How does a small helical protein hold on to a surface crowded with carboxylates? This site on KLLA0A02431p, from Kluyveromyces, mixes aspartates and glutamates with exposed loop backbone and a few aromatic and aliphatic side chains, and any polar group a binder covers needs something in return for the water it loses. Every structure and outcome here is a computed prediction, and none has been tested at the bench.

The target sequence: MDIDWESAHHELLQFLIHEVKEYLSFDPNSTFYALALDIEFDHLRVSIALNTIAKHERILKQYYLGDETNSEEKFDIKYNTGDWEDGIFANKFLVDSETFDNFTRVASDEQVESVNAKFRATAWSVLKKFVDTNEYESIPKVRPFVAFVIDHDEEVEDALRLAKEAGTSEL

The starting minibinder, 82 residues long: MLSEEEIKKILEEYEEEAIEGFEKYYPSLSKLASAYVDFLFENPDIKPDPKIIEVLEKAAENPEKFGKYKRRIKFILKAAKR

Backbone model:
Amino acid sequence: MDIDWESAHHELLQFLIHEVKEYLSFDPNSTFYALALDIEFDHLRVSIALNTIAKHERILKQYYLGDETNSEEKFDIKYNTGDWEDGIFANKFLVDSETFDNFTRVASDEQVESVNAKFRATAWSVLKKFVDTNEYESIPKVRPFVAFVIDHDEEVEDALRLAKEAGTSEL
Amino acid sequence: MLSEEEIKKILEEYEEEAIEGFEKYYPSLSKLASAYVDFLFENPDIKPDPKIIEVLEKAAENPEKFGKYKRRIKFILKAAKR
């Protein structure tokens, strides 16, 4: 499986620009505290998610009926896309199913790790470029605002640390 | 947004694979389980199908694969047992 990572970077950046612009056109009254690229190695899927304080508070209310949460669990819920109310709004796969399935059938662990490392690096590189675009600036934001990449296996704390290092998190 | 019937139909098509080959089909089942968990979370009085409960229980036992849904799964399972 040979991926042109420069072409993938360009295509992903155009995907972000287009989909965020479209999403904001349909939701002109929301303000957001976080933007996530939710990535999965399976078929090299990149998903875009945005969340609002109001949605986050509704999820907290449902989980705890307004009674009790610890601060660590609250923080994890806030930045875990699996807890966001309809947060993911767009998906892109970098490879077709047959190509990916054939690769995983025969690839060594080293080959899988190499592709995954390039995939993760490409996702971060795209996000770093996206935060300099007019479309990113157009996102109505509640501060501090966080833009980050998170993998299925990744702890929220690790993803947010990387976002701070990348200069995409105001936390 | 998918209806209850649409979500149930999709999960029934993956039911055997979810129970028997969970780790092989994990990414696809994770996506389907998320859709079903969201539906049940919004409708807490609806009891999940017993086979779907089994799939959710298997998912809860694998936090490395389904960890981002752990709270939603836990809520649905608790509601289903009341």

At the outset, binder K68 forms a salt bridge with target D38, and binder R71 pairs with target E73, D76 and D83. Binder R72 hydrogen-bonds to the target backbone at G82 and W84, while binder F41 lies against target I59, Q62 and Y63. The binder's own D38 and E42 sit near the like charge of target D86. Each trial makes swaps in the incumbent, the best binder so far.

The first trial installs I10→L, V37→I and I53→V, and predicts an equivalent binder. These positions, in helices 1, 2 and 3, make no lasting target contact before or after. The binder shifts, adding a backbone hydrogen bond between its E64 and target H152 and bringing its F75 onto target Y63, for no net benefit. The starting design remains the incumbent.

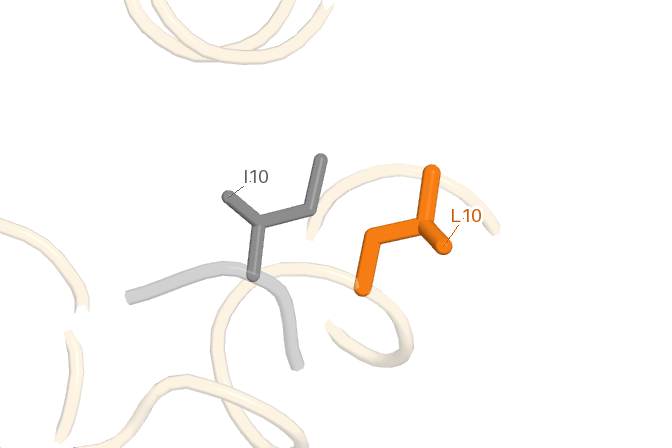
The I10→L swap, with the old side chain gray and the new one orange; target residues, blue in close-ups, are too distant to appear here. In every panel, a dashed line is a polar contact in that particular model; the description keeps to bonds found in a majority of the models.

Next, Y26→L, K65→F and F66→L are flagged as possibly neutral for predicted affinity. Of these loop residues only K65 reaches the target, grazing H152, and none of the replacements finds a steady partner. Binder K68 and Y69 settle against that histidine, but the incumbent stays.

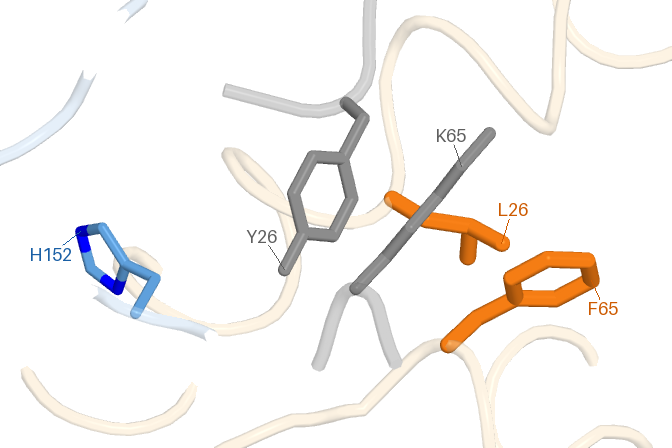
The Y26→L and K65→F swaps, with target H152.

According to the prediction, the R72→L variant binds about as well as the incumbent. In helix 4, leucine gives up arginine's hydrogen bonds to the target's G82 and W84 backbone, and the repositioned binder makes a backbone hydrogen bond to target Y63 instead. Together with a new contact between binder P27 and target N91, that may offset the loss. The swap is not kept.

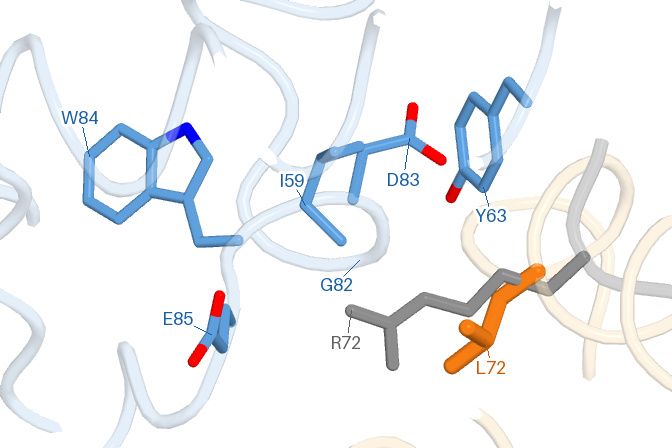
The R72→L swap among target Y63, G82, D83 and W84.

With F66→Y, K68→T and R72→M, the modelled interaction is undermined, and the swaps are dropped. The variant cannot be placed reliably, so only the old contacts can guide us. F66 has no steady partner and position 72 has just tolerated leucine, which points suspicion at K68: threonine cannot replace its salt bridge to target D38. The trial does not isolate that loss, however.

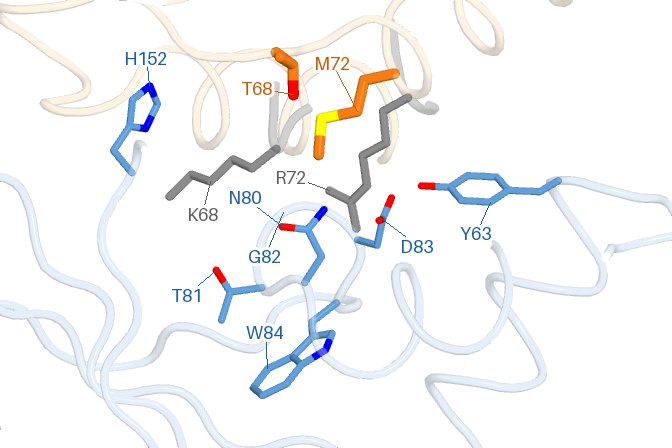
The K68→T and R72→M swaps laid onto the earlier pose, with target Y63, N80, G82, W84 and H152.

Installing F41→S, K68→L and Y69→Q is expected to give an inferior binder, again with no trustworthy placement. The swaps remove the helix 2 ring that rests on target I59, Q62 and Y63, the loop charge that meets target D38, and the ring over target G82. Any of these losses could be responsible, and the incumbent stands.

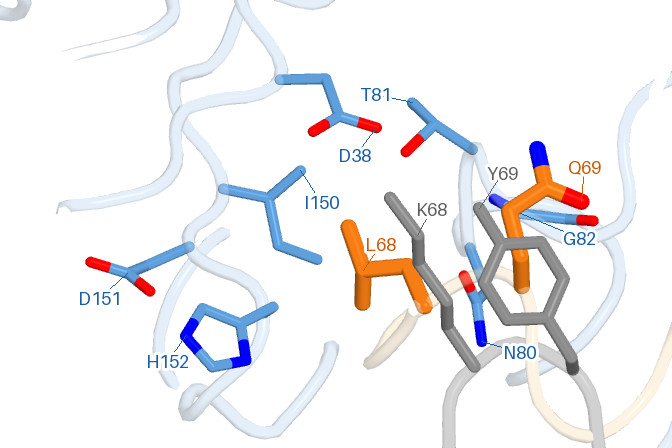
The K68→L and Y69→Q swaps near target D38, N80, G82 and H152.

The lone swap R72→K is flagged for a possible gain in predicted affinity. Lysine preserves both the contact with target Y63 and the hydrogen bonds to the G82 and W84 backbone, and it also lies against target D83. Its compact ammonium group may fit this carbonyl-rich, acidic corner better than a broad guanidinium does. This variant becomes the incumbent.

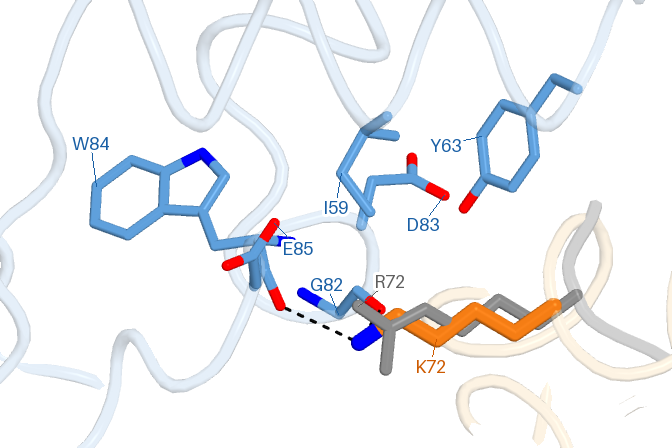
The R72→K swap among target Y63, G82, D83 and W84.

The variant carrying E42→D, K72→N and F75→L is predicted to bind far worse than the incumbent and is set aside. No dependable pose emerges. Asparagine is neutral and probably too short to reproduce lysine's contacts, while leucine removes the helix 4 ring that rests on target Q62. E42 has no steady contact to lose, though the blame cannot be divided with certainty.

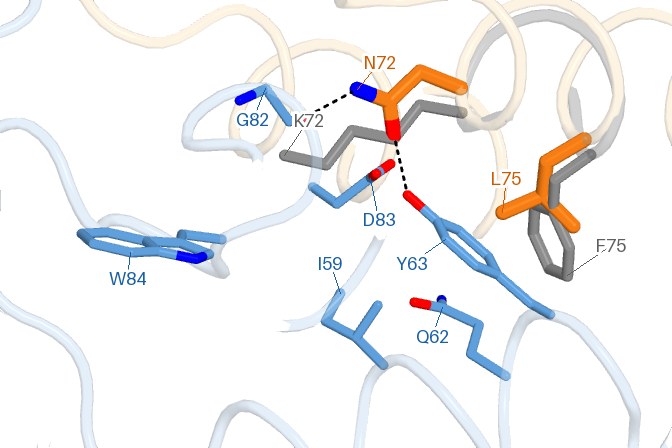
The K72→N and F75→L swaps, with target Q62, Y63, G82, D83 and W84.

Through S28→Y, S30→A and L56→A, the computed interaction is reinforced. The swapped residues explain little directly: positions 28 and 56 have no stable contact before or after, and position 30 merely goes from brushing target E40 to brushing E85. The binder does move, putting its P27 on target N91 and letting its S34 hydrogen-bond to the target's E85 backbone, while its F41 leaves target I59 and Y63. The gain may come from this reseating, and all three swaps are carried forward.

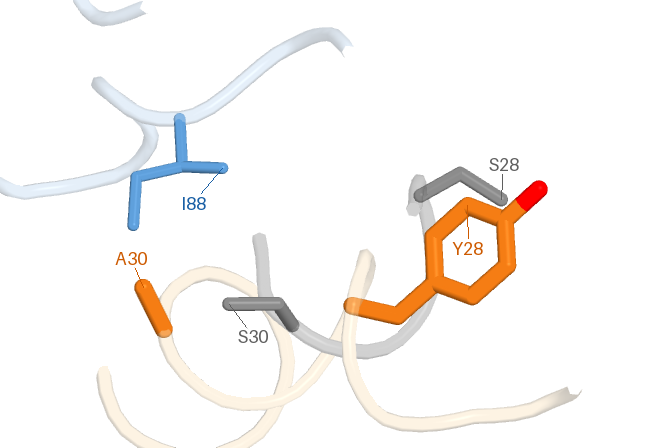
The S28→Y and S30→A swaps, with the old binder laid onto the new pose beside target I88.

With A33→L, V37→I and D38→A installed in helix 2, the binder is predicted to be superior. L33 finds no steady partner, but I37 rests on target Q62, which valine only grazed. Alanine gives up binder D38's salt bridge to target R58 and hydrogen bond to Q62, while removing a negative charge beside target E85. Elsewhere, binder Y28 and A30 meet target I88 and G82 respectively, and binder K72 trades its hydrogen bond to the G82 backbone for one to target Y63. Closer packing and less repulsion could both contribute, and the trio joins the incumbent.

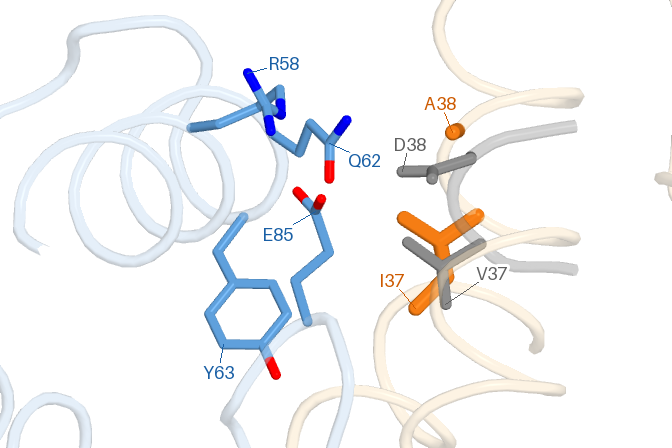
The D38→A and V37→I swaps facing target R58, Q62, Y63 and E85.

For I37→P, the prediction flags a possible loss of affinity. Proline hardly reaches target Q62 and, lacking an amide hydrogen, probably disturbs helix 2. The binder shifts, its P27 and Y28 leaving target I88 and its A30 leaving target G82. New contacts, including a salt bridge from binder K65 to target D42, apparently do not compensate, so isoleucine stays.

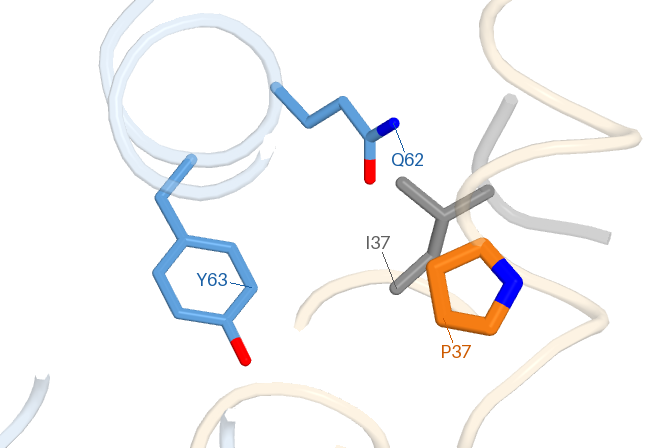
The I37→P swap beside target Q62 and Y63.

According to the prediction, the D49→R variant binds far better than the incumbent, which it replaces. Neither residue at this loop position makes steady contact, so there is no direct explanation. Elsewhere, binder Y25 gains packing and a hydrogen bond with target E40, while binder P27 and I37 ease away from target I88 and Q62. Reversing the charge may suit the acidic target at long range, or it may alter how the loop sets the helices.

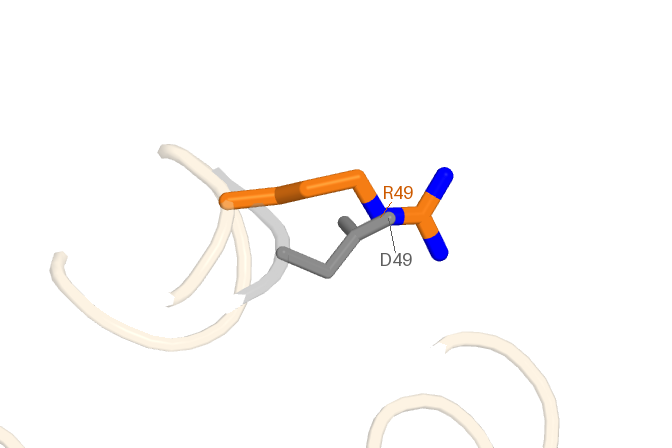
The D49→R swap, with no target residue near enough to draw.

After Y26→D, Y28→S and I37→A, the modelled interaction is severely undermined, and the incumbent holds. By now the binder's Y28 spreads from its loop across target I88, F89 and N91, whereas serine only skims I88. Binder K72 also loses its hydrogen bond to target Y63. Contacts at positions 26 and 37 scarcely change, so the missing ring is the likeliest cause, although the added negative charge could matter too.

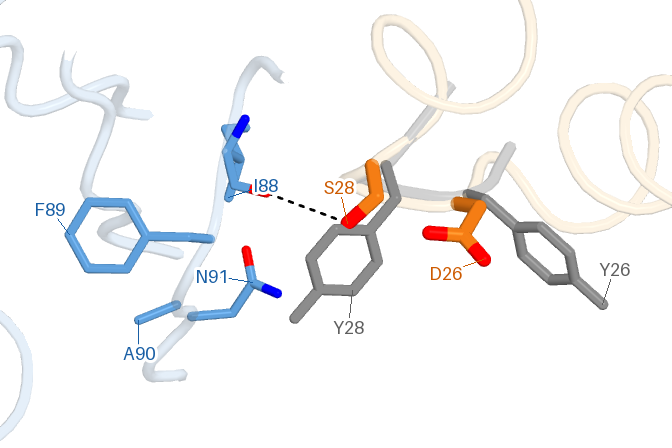
The Y28→S and Y26→D swaps, with target I88, F89, A90 and N91.

Installing P27→I, I37→L and R71→A is expected to make a far inferior binder, and no reliable placement is found. Alanine cannot do either of R71's jobs in helix 4, pairing with target E73 and D83 or lying along Y63 and I77. That seems the costliest loss, but the proline resting on target R45 and N91 disappears too, and position 37 changes at the fringe of target Q62. None of the swaps is retained.

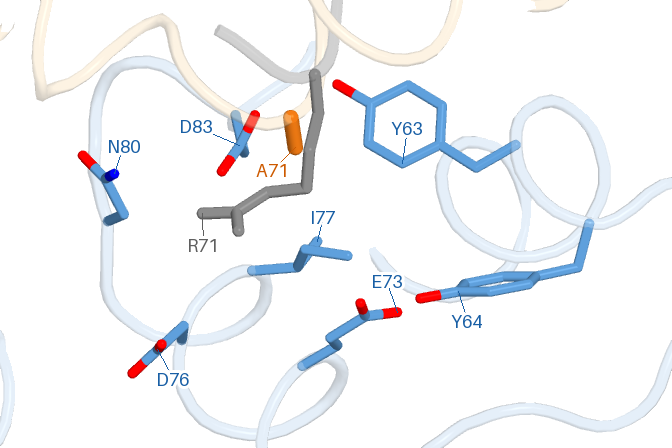
The R71→A swap among target Y63, E73, D76, I77 and D83.

Together, Y25→Q, K31→R and F41→K are flagged for a possible drop in predicted affinity. Glutamine exchanges tyrosine's packing and hydrogen bonds with target E40 and H152 for a backbone hydrogen bond to target R45. R31 rests on target D86 just as lysine did. K41 still contacts target Q62 and L65 and hydrogen-bonds to the K61 backbone, but puts a cation beside that target lysine. Binder K68 also loses its hydrogen bond to target T81. Extra positive charge seems a poor substitute for these rings, and the incumbent stays.

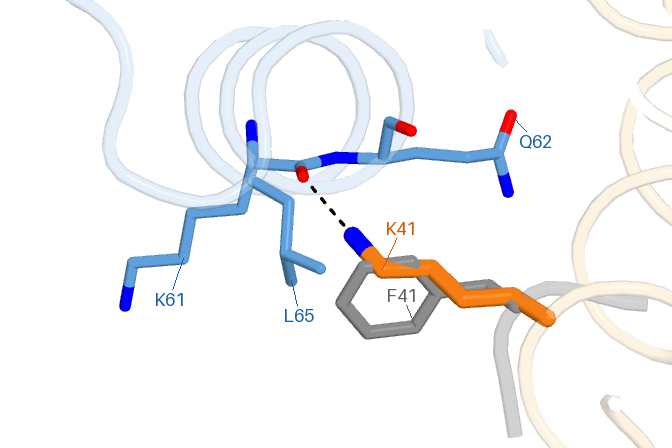
The F41→K swap against target K61, Q62 and L65.

The A18→V variant is predicted to bind much as the incumbent does. This helix 1 position has no steady target contact with either side chain, and the binder seems to absorb the extra bulk. The swap is not adopted.

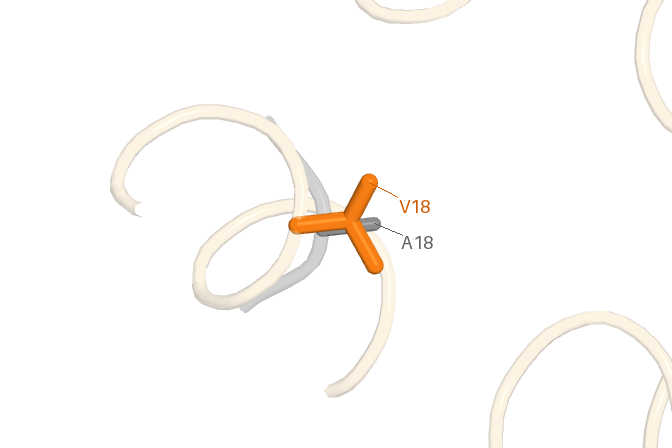
The A18→V swap, with no target residue close enough to appear.

The best design overall is therefore the one completed by D49→R, which also carries S28→Y, S30→A, A33→L, V37→I, D38→A, L56→A and R72→K. It is predicted to bind far better than the start, with a confidently modelled interface.

Its sequence: MLSEEEIKKILEEYEEEAIEGFEKYYPYLAKLLSAYIAFLFENPDIKPRPKIIEVAEKAAENPEKFGKYKRKIKFILKAAKR

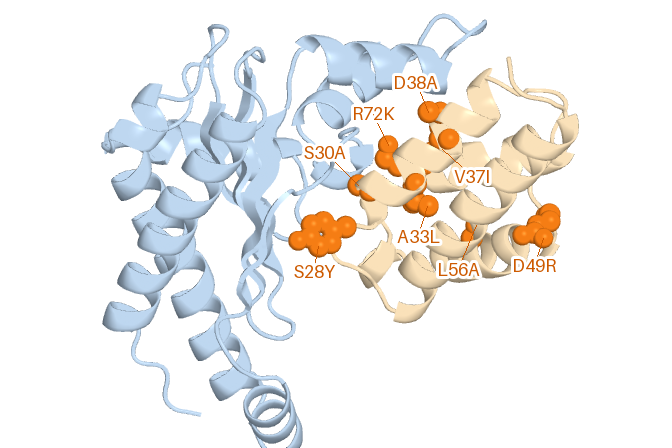
The final complex, with the target pale blue, the binder pale orange and the side chains that differ from the start as orange spheres.

The predictions favor a binder that offers long cationic side chains to this target's acids: K68 to target D38, R71 to target E73 and D83, and lysine in preference to arginine at position 72, against target Y63 and D83. Around these they favor rings, with binder Y25 on target E40 and H152, P27 on target R45 and N91, Y28 across target I88, F89 and N91, and F41 and F75 by target Q62. Apart from position 72, these preferences are inferred from contacts and grouped swaps.

They also favor arginine over aspartate at binder position 49, away from direct contact, and perhaps a small neutral residue at binder position 38. What they discourage is proline at position 37 in helix 2, stripping the charge from K68 or R71, and trading the interface aromatics for small or polar side chains.